Mutating a helical minibinder against FliT

The starting design is a 77-residue minibinder that rests two helices against the flagellar protein FliT from Aeromonadaceae.

Target sequence: MPSHQTENATTQEDIIASYQSLLASSIRMLHKAQDEDWVSLIDEESSYVAQVERLTRLESGIVLEPAQVVRKAELLAQILVQDREIRERLAQRKAELSRLIGQSQRQRQLNRAYSSSSNTP

Starting binder sequence: MSEIEILYRAVAGRLRRLAALQLSPYEATGDVSGFSRETVRLMREFLDDDWDSYSDPEEREQARRFLEILREVEARI

In silico complex, binder last:
């Protein structure tokens, strides 16, 4: 029968471990973005969202001790830095795809002009 | 290509959820311990950058509230 005191200490440790797991997940996601492994990135993102939802529930109503507040803040700062790097790579890829789509559209427009209106000998 | 757009929007929604982990306790307690200027700046930057990505009115309202809270916290730290 765990006491209220013991259960609260275990819960705070579980909360910090969850932030550590989120950071590890963010680092894996950055590697997947660097490797252009978008399928694995989508899978990791889904798992990540579920972890954040669980963490929200775990942390609900809990007042972290001062040392754990500092630890949480440090982990969140690192997670946010990883997110910035992931977002930059996604934005770069999105821009690249937009250029390629534009080139393909221009090629199709040329083909249609040739096919529909040309009487070229 | 829609795959990349889906990922980009998911990551933007993720940032809002991450901000909630720190900002929602602040809404309840007013406690600024654990905030740093670096973290406040990063959260503001991300919410500002993602503003046009929020199509759901509830998402936009939450992001607006969080930006207001971050201004408040910055003045107190």
């Amino acid at each position: 029968m765990p006491s209220h005191q013991t259960e609260n200490a275990t819960t705070q440790e579980d909360i910090i471990a969850s932030y550590q797991s989120l950071l590890a997940s963010s680092i894996r996601m950055l590697h997947k973005a660097q490797d252009e492994d978008w399928v694995s990135l989508i899978d990791e993102e889904s798992s990540y969202v579920a972890q954040v939802e669980r963490l929200t529930r775990l942390e609900s109503g809990i007042v972290l001790e001062p040392a754990q507040v500092v630890r949480k803040a440090e982990l969140l700062a690192q997670i946010l830095v990883q997110d910035r790097e992931i977002r930059e790579r996604l934005a770069q890829r999105k821009a690249e795809l937009s250029r390629l789509i534009g080139q393909s559209q221009r090629q199709r427009q040329l083909n249609r002009a040739y096919s529909s209106s040309s009487n070229t000998p | 290509m829609s795959e990349i757009e889906i990922l980009y929007r998911a990551v933007a929604g993720r940032l809002r959820r991450l901000a909630a982990l720190q900002l929602s306790p602040y809404e309840a307690t007013g406690d600024v311990s654990g905030f740093s200027r670096e973290t406040v700046r990063l959260m503001r930057e991300f919410l500002d950058d993602d503003w046009d990505s929020y199509s759901d009115p509830e998402e936009r309202e939450q992001a607006r509230r969080f930006l207001e809270i971050l201004r408040e916290v910055e003045a107190r730290i």

The binder's first helix supplies most of the interface. Its Ile4 and Leu7 lie near target Trp38, its Arg14 reaches between target Glu45 and Asp83, and its Leu18 and Leu21 cover a patch that includes target Val52 and Ile79. The second helix lies along target Leu80, Arg84 and Arg87. All structures and binding effects here are computed and would need testing by experiment.

The binder variant Glu3Ile/Glu45His scores above the starting design and becomes the running best. Where Glu3 touches only target Ile42, isoleucine also reaches Trp38 and Val39, a nonpolar patch that plausibly suits it. Binder position 45 gives up its salt bridge to target Arg84 and keeps no lasting contact. Either mutation could be responsible.

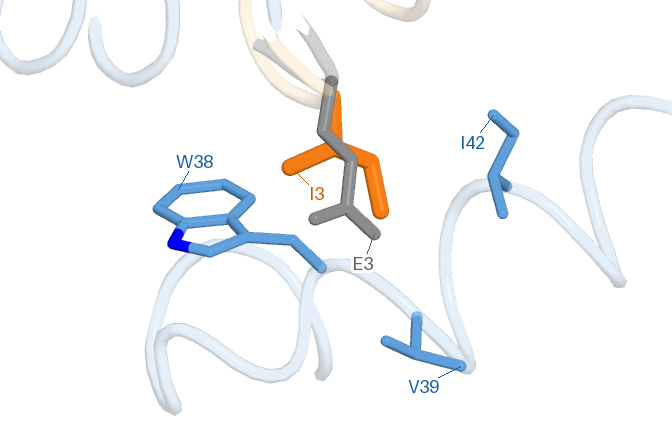
Glu3Ile is shown with the old side chain in gray, the new one in orange, and target Trp38, Val39 and Ile42 in blue. Dashes in these pictures mark polar contacts in a single prediction; the description keeps to bonds found in a majority of the models.

With Arg14Lys/Asp50Ala, predicted binding is improved, and both mutations are carried forward. Arginine bridges target Glu45 and Asp83, whereas lysine keeps the Asp83 bridge, stays against target Met29 and Tyr48, and hydrogen bonds to Ser26. Its smaller charged tip may fit this site better. However, Ala50 drops a salt bridge to target Arg87 in the same step, so the credit cannot be divided.

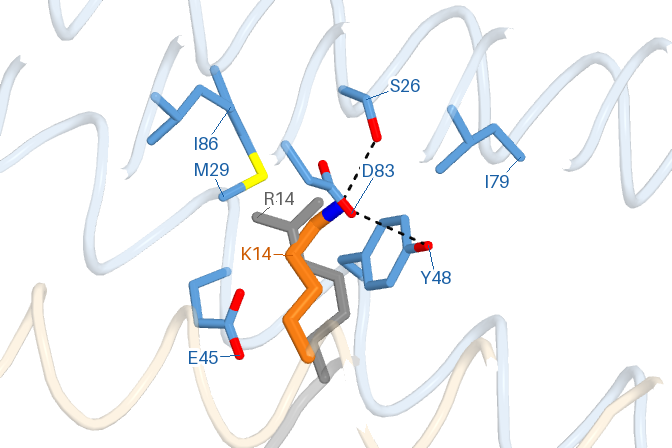
Arg14Lys is shown among target residues including Ser26, Met29, Glu45, Tyr48 and Asp83.

Phe46Lys scores far below the running best and is set aside. Phenylalanine rests against target Leu80 and Arg84, while lysine keeps only Leu80. A positive charge is probably unwelcome between a leucine and an arginine.

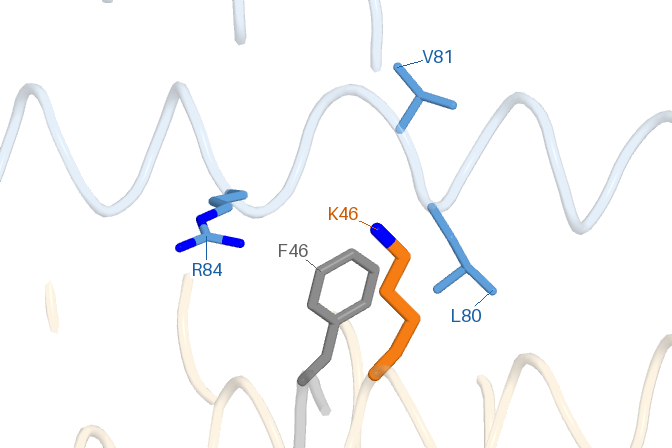
Phe46Lys appears beside target Leu80, Val81 and Arg84.

For Glu5Thr/Leu15Asn, computed binding goes down sharply, and the pair is dropped. Threonine loses the salt bridge from Glu5 to target Lys94. Leu15 only grazes target Leu80, and the asparagine replacing it sits against Asp83, while binder Phe46 slips off Leu80. The lost charge pair, the added polarity or both may be the cause.

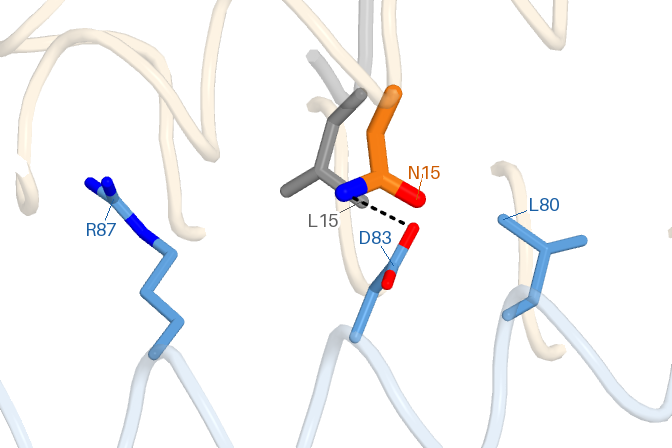
Leu15Asn is drawn with target Leu80, Asp83 and Arg87.

Ala28Glu leaves predicted binding essentially unchanged and is not kept. Neither side chain makes lasting contact with FliT, which is consistent with the indifference to charge here.

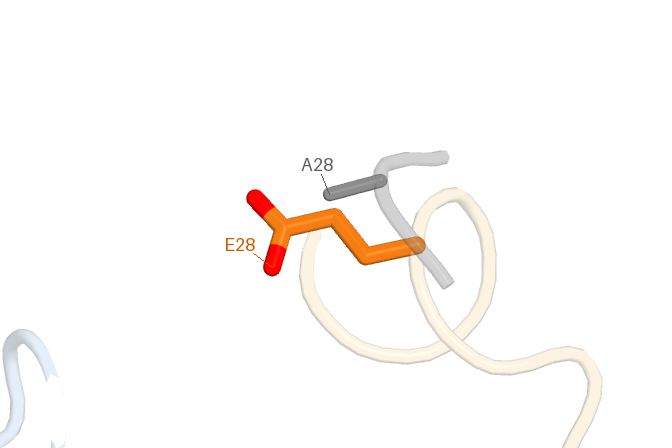
Ala28Glu is shown with no target residue near enough to draw.

Lys14Tyr/Phe46Lys is expected to hurt binding greatly, so the running best stands. The variant cannot be placed reliably on the target, leaving its contacts unknown. Tyrosine cannot reproduce the salt bridge from Lys14 to target Asp83, but Phe46Lys is already very costly alone, so the tyrosine's share is unclear.

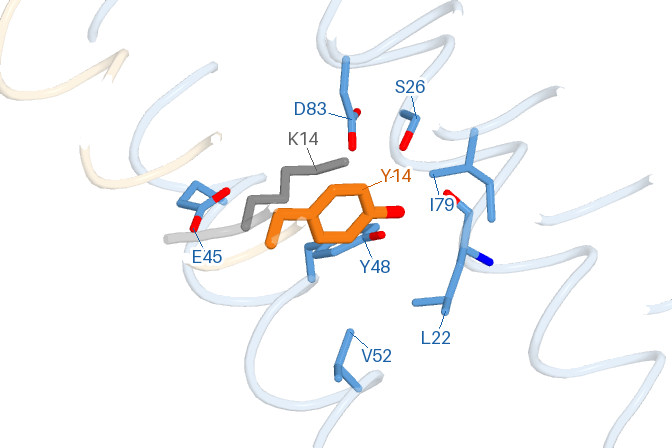
Lys14Tyr is overlaid on the earlier design's pose, near target Ser26, Glu45, Tyr48 and Asp83.

With Phe46Leu, computed binding goes up, making this the new running best. Leucine touches the same target residues as phenylalanine, Leu80 and Arg84. Elsewhere, binder Leu42 gains target Val81, binder Leu21 gains target Leu76, and binder Lys14 settles against target Ser26, although binder Ile3 leaves its patch. A smaller side chain that is still nonpolar may let the helices seat more comfortably.

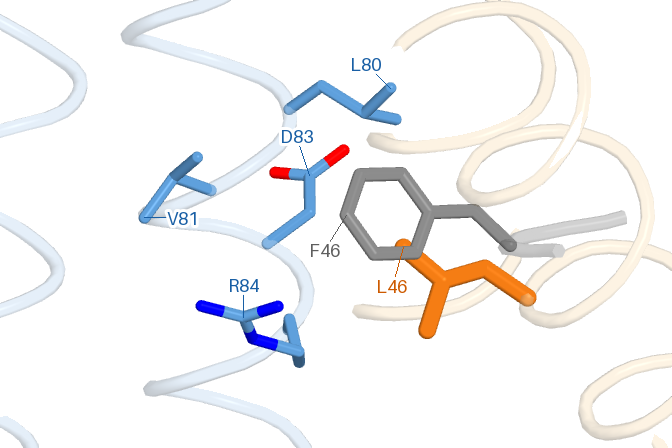
Phe46Leu is shown with target Leu80, Val81, Asp83 and Arg84.

Lys14His/Leu46Asp reduces predicted binding and is discarded. Histidine hydrogen bonds to target Glu45 and touches Tyr48 and Val49, but gives up lysine's links to Ser26, Met29 and Asp83. Asp46 forms salt bridges with target Arg84 and Arg87 while leaving Leu80. The new polar contacts apparently do not repay the losses, though the two mutations cannot be judged separately.

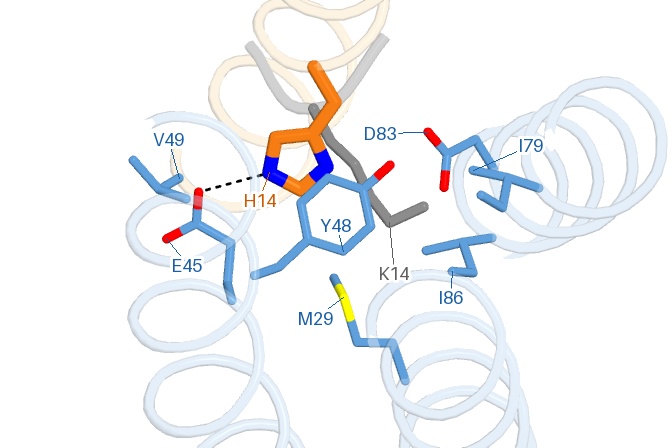
Lys14His appears among target residues including Met29, Glu45, Tyr48, Val49 and Asp83.

Tyr8Asp scores about level with the running best, so tyrosine stays. Its ring lies across target Arg87, Leu90 and Lys94, whereas aspartate makes only a salt bridge to Lys94. That charge pair may roughly offset the lost packing.

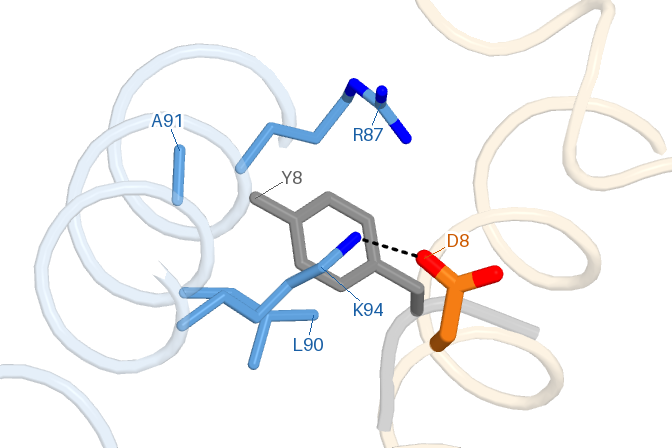
Tyr8Asp is drawn beside target Arg87, Leu90, Ala91 and Lys94.

Predicted binding is greatly reduced by Ile6Val/Arg17Thr, and neither mutation is kept. Binder position 6 only brushes target Ile42 before and after. Arg17 spans target Val49 and Val52, but the shorter threonine reaches only Val52, and binder Val11 and Leu21 lose target Ile86 and Leu76, respectively. Arginine's long chain may be useful packing surface, though this pair does not isolate it.

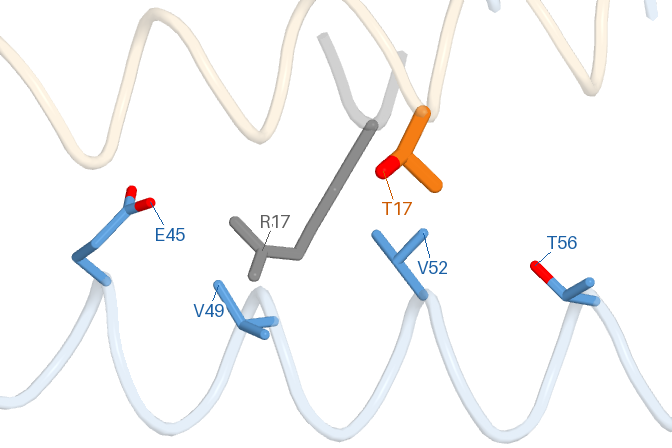
Arg17Thr is shown with target Glu45, Val49, Val52 and Thr56.

Leu15Lys sends computed binding far down and is rejected. Leucine makes only glancing contact with target Leu80 and Asp83, while lysine brings a positive charge close to target Arg87. Binder Lys14 also loses its hydrogen bond to target Ser26. Repulsion is a likely contributor, and together with the asparagine variant this suggests that even a lightly touching position can need a nonpolar residue.

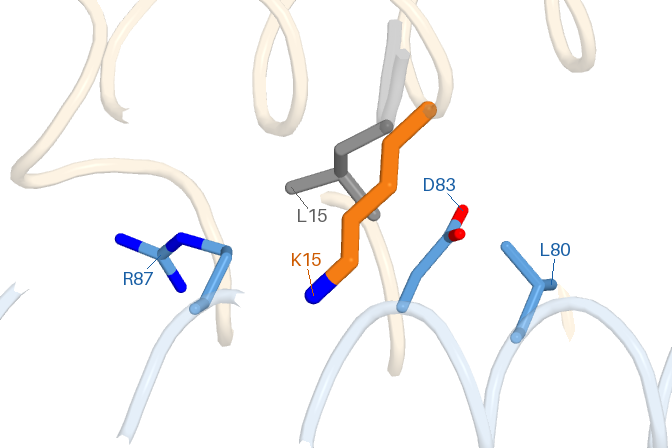
Leu15Lys appears next to target Leu80, Asp83 and Arg87.

Leu7Val is expected to make little difference and is not adopted. Valine retains leucine's contacts with target Trp38, Ile42 and Leu90, so this hydrophobic site seems to accept either size.

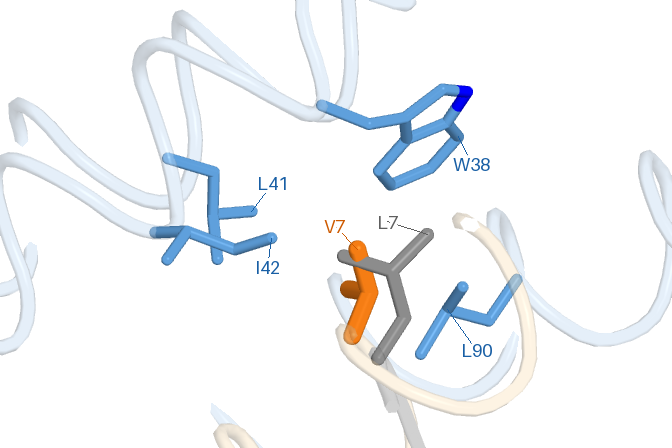
Leu7Val is drawn among target Trp38, Leu41, Ile42 and Leu90.

Under Tyr8Ile/Thr39Arg, predicted binding is about unchanged, and the running best remains. Isoleucine keeps tyrosine's contacts with target Leu90 and Lys94 but not Arg87. Arg39 leans on target Ala77, which threonine only skims. Both mutations may be neutral, or their effects may cancel.

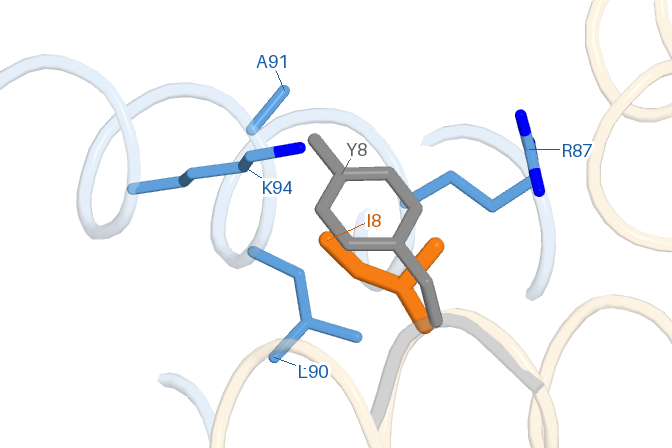
Tyr8Ile is shown beside target Arg87, Leu90, Ala91 and Lys94.

Tyr8Val/Asp49Gln scores below the running best and is left behind. Of tyrosine's target partners, valine retains only Leu90. Gln49 keeps a backbone hydrogen bond with target Arg87 but loses the salt bridge and packing that aspartate provides. Since position 8 tolerates other replacements, the lost bridge is a reasonable suspect, but valine, unlike those replacements, also loses target Lys94.

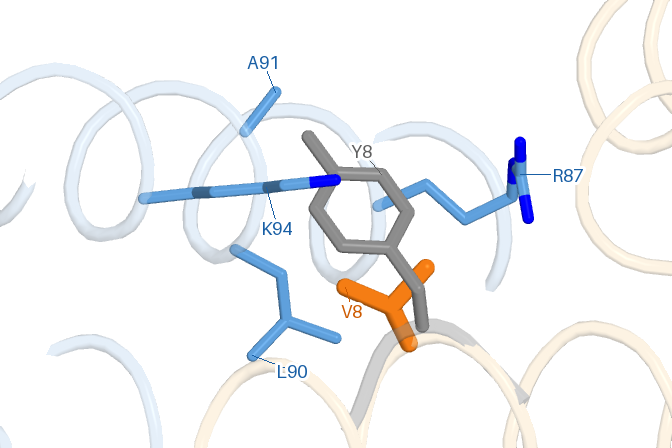
Tyr8Val appears with target Arg87, Leu90, Ala91 and Lys94.

Computed binding holds roughly steady with Ala50Leu, which is not carried forward. Leucine lies against target Arg87, which alanine hardly reaches, but binder Tyr8 loses its contact with that arginine and binder Asp49 loses its backbone hydrogen bond to it. The new contact may simply displace existing ones.

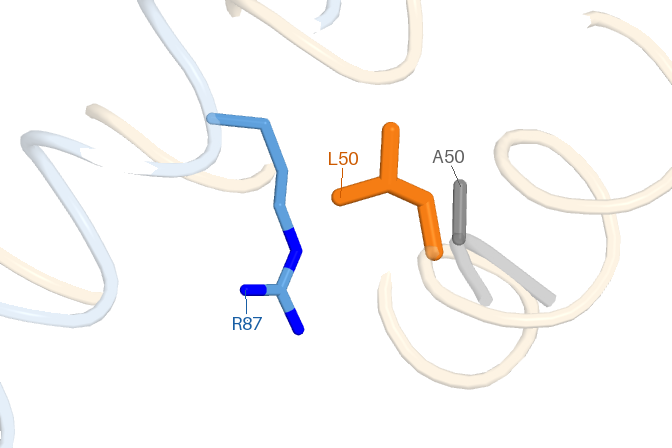
Ala50Leu is drawn next to target Arg87.

Ile4Met/Ala10Met scores on a par with the running best and is not retained. Met4 adds target Leu90 to isoleucine's contacts with Arg93, Lys94 and Leu97. Met10 rests on target Leu41, Ile42 and Glu45, where alanine makes scant contact. The contacts do not explain why this extra packing brings no predicted gain.

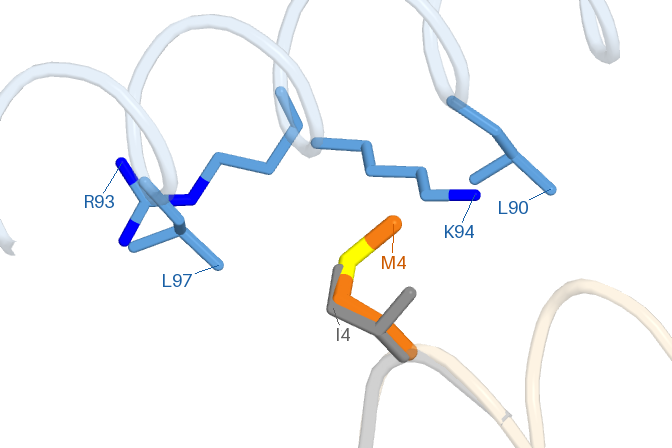
Ile4Met is shown among target Leu90, Arg93, Lys94 and Leu97.

The best design overall carries Glu3Ile/Arg14Lys/Glu45His/Phe46Leu/Asp50Ala. It scores far above the starting design, and its interface is predicted with confidence.

Final binder sequence: MSIIEILYRAVAGKLRRLAALQLSPYEATGDVSGFSRETVRLMRHLLDDAWDSYSDPEEREQARRFLEILREVEARI

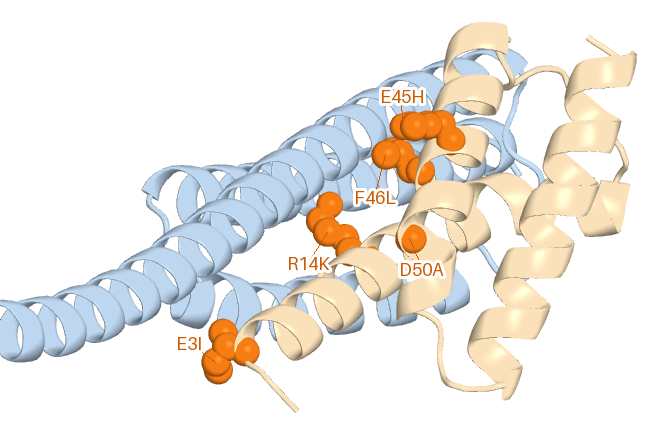
The whole final complex is shown with the target in pale blue, the binder in pale orange, and side chains that differ from the start as orange spheres.

Against FliT, the predictions favor a largely nonpolar face with a few well-placed charges. On the binder's first helix, Ile4, Leu7, Tyr8 and Val11 cover the region around target Trp38, Ile86, Leu90 and Lys94, while Leu18, Leu21 and Gln22 gather around target Leu76. On the second, Leu42, Met43 and Leu46 surround target Leu80. Binder position 46 does best with leucine among the residues tried, and position 15 also favors leucine. The charged binder residues worth preserving appear to be Lys14, facing target Ser26 and Asp83, Arg17, lying over target Val49 and Val52, and Asp49, paired with target Arg87, although the evidence for each comes from double mutations.

The predictions argue most clearly against lysine at binder positions 15 and 46, near the target's arginines, and more tentatively against other polar residues there. Binder positions 4, 7, 8, 10, 28, 39 and 50 each accept some substitution, but added contacts or salt bridges alone do not reliably improve predicted binding.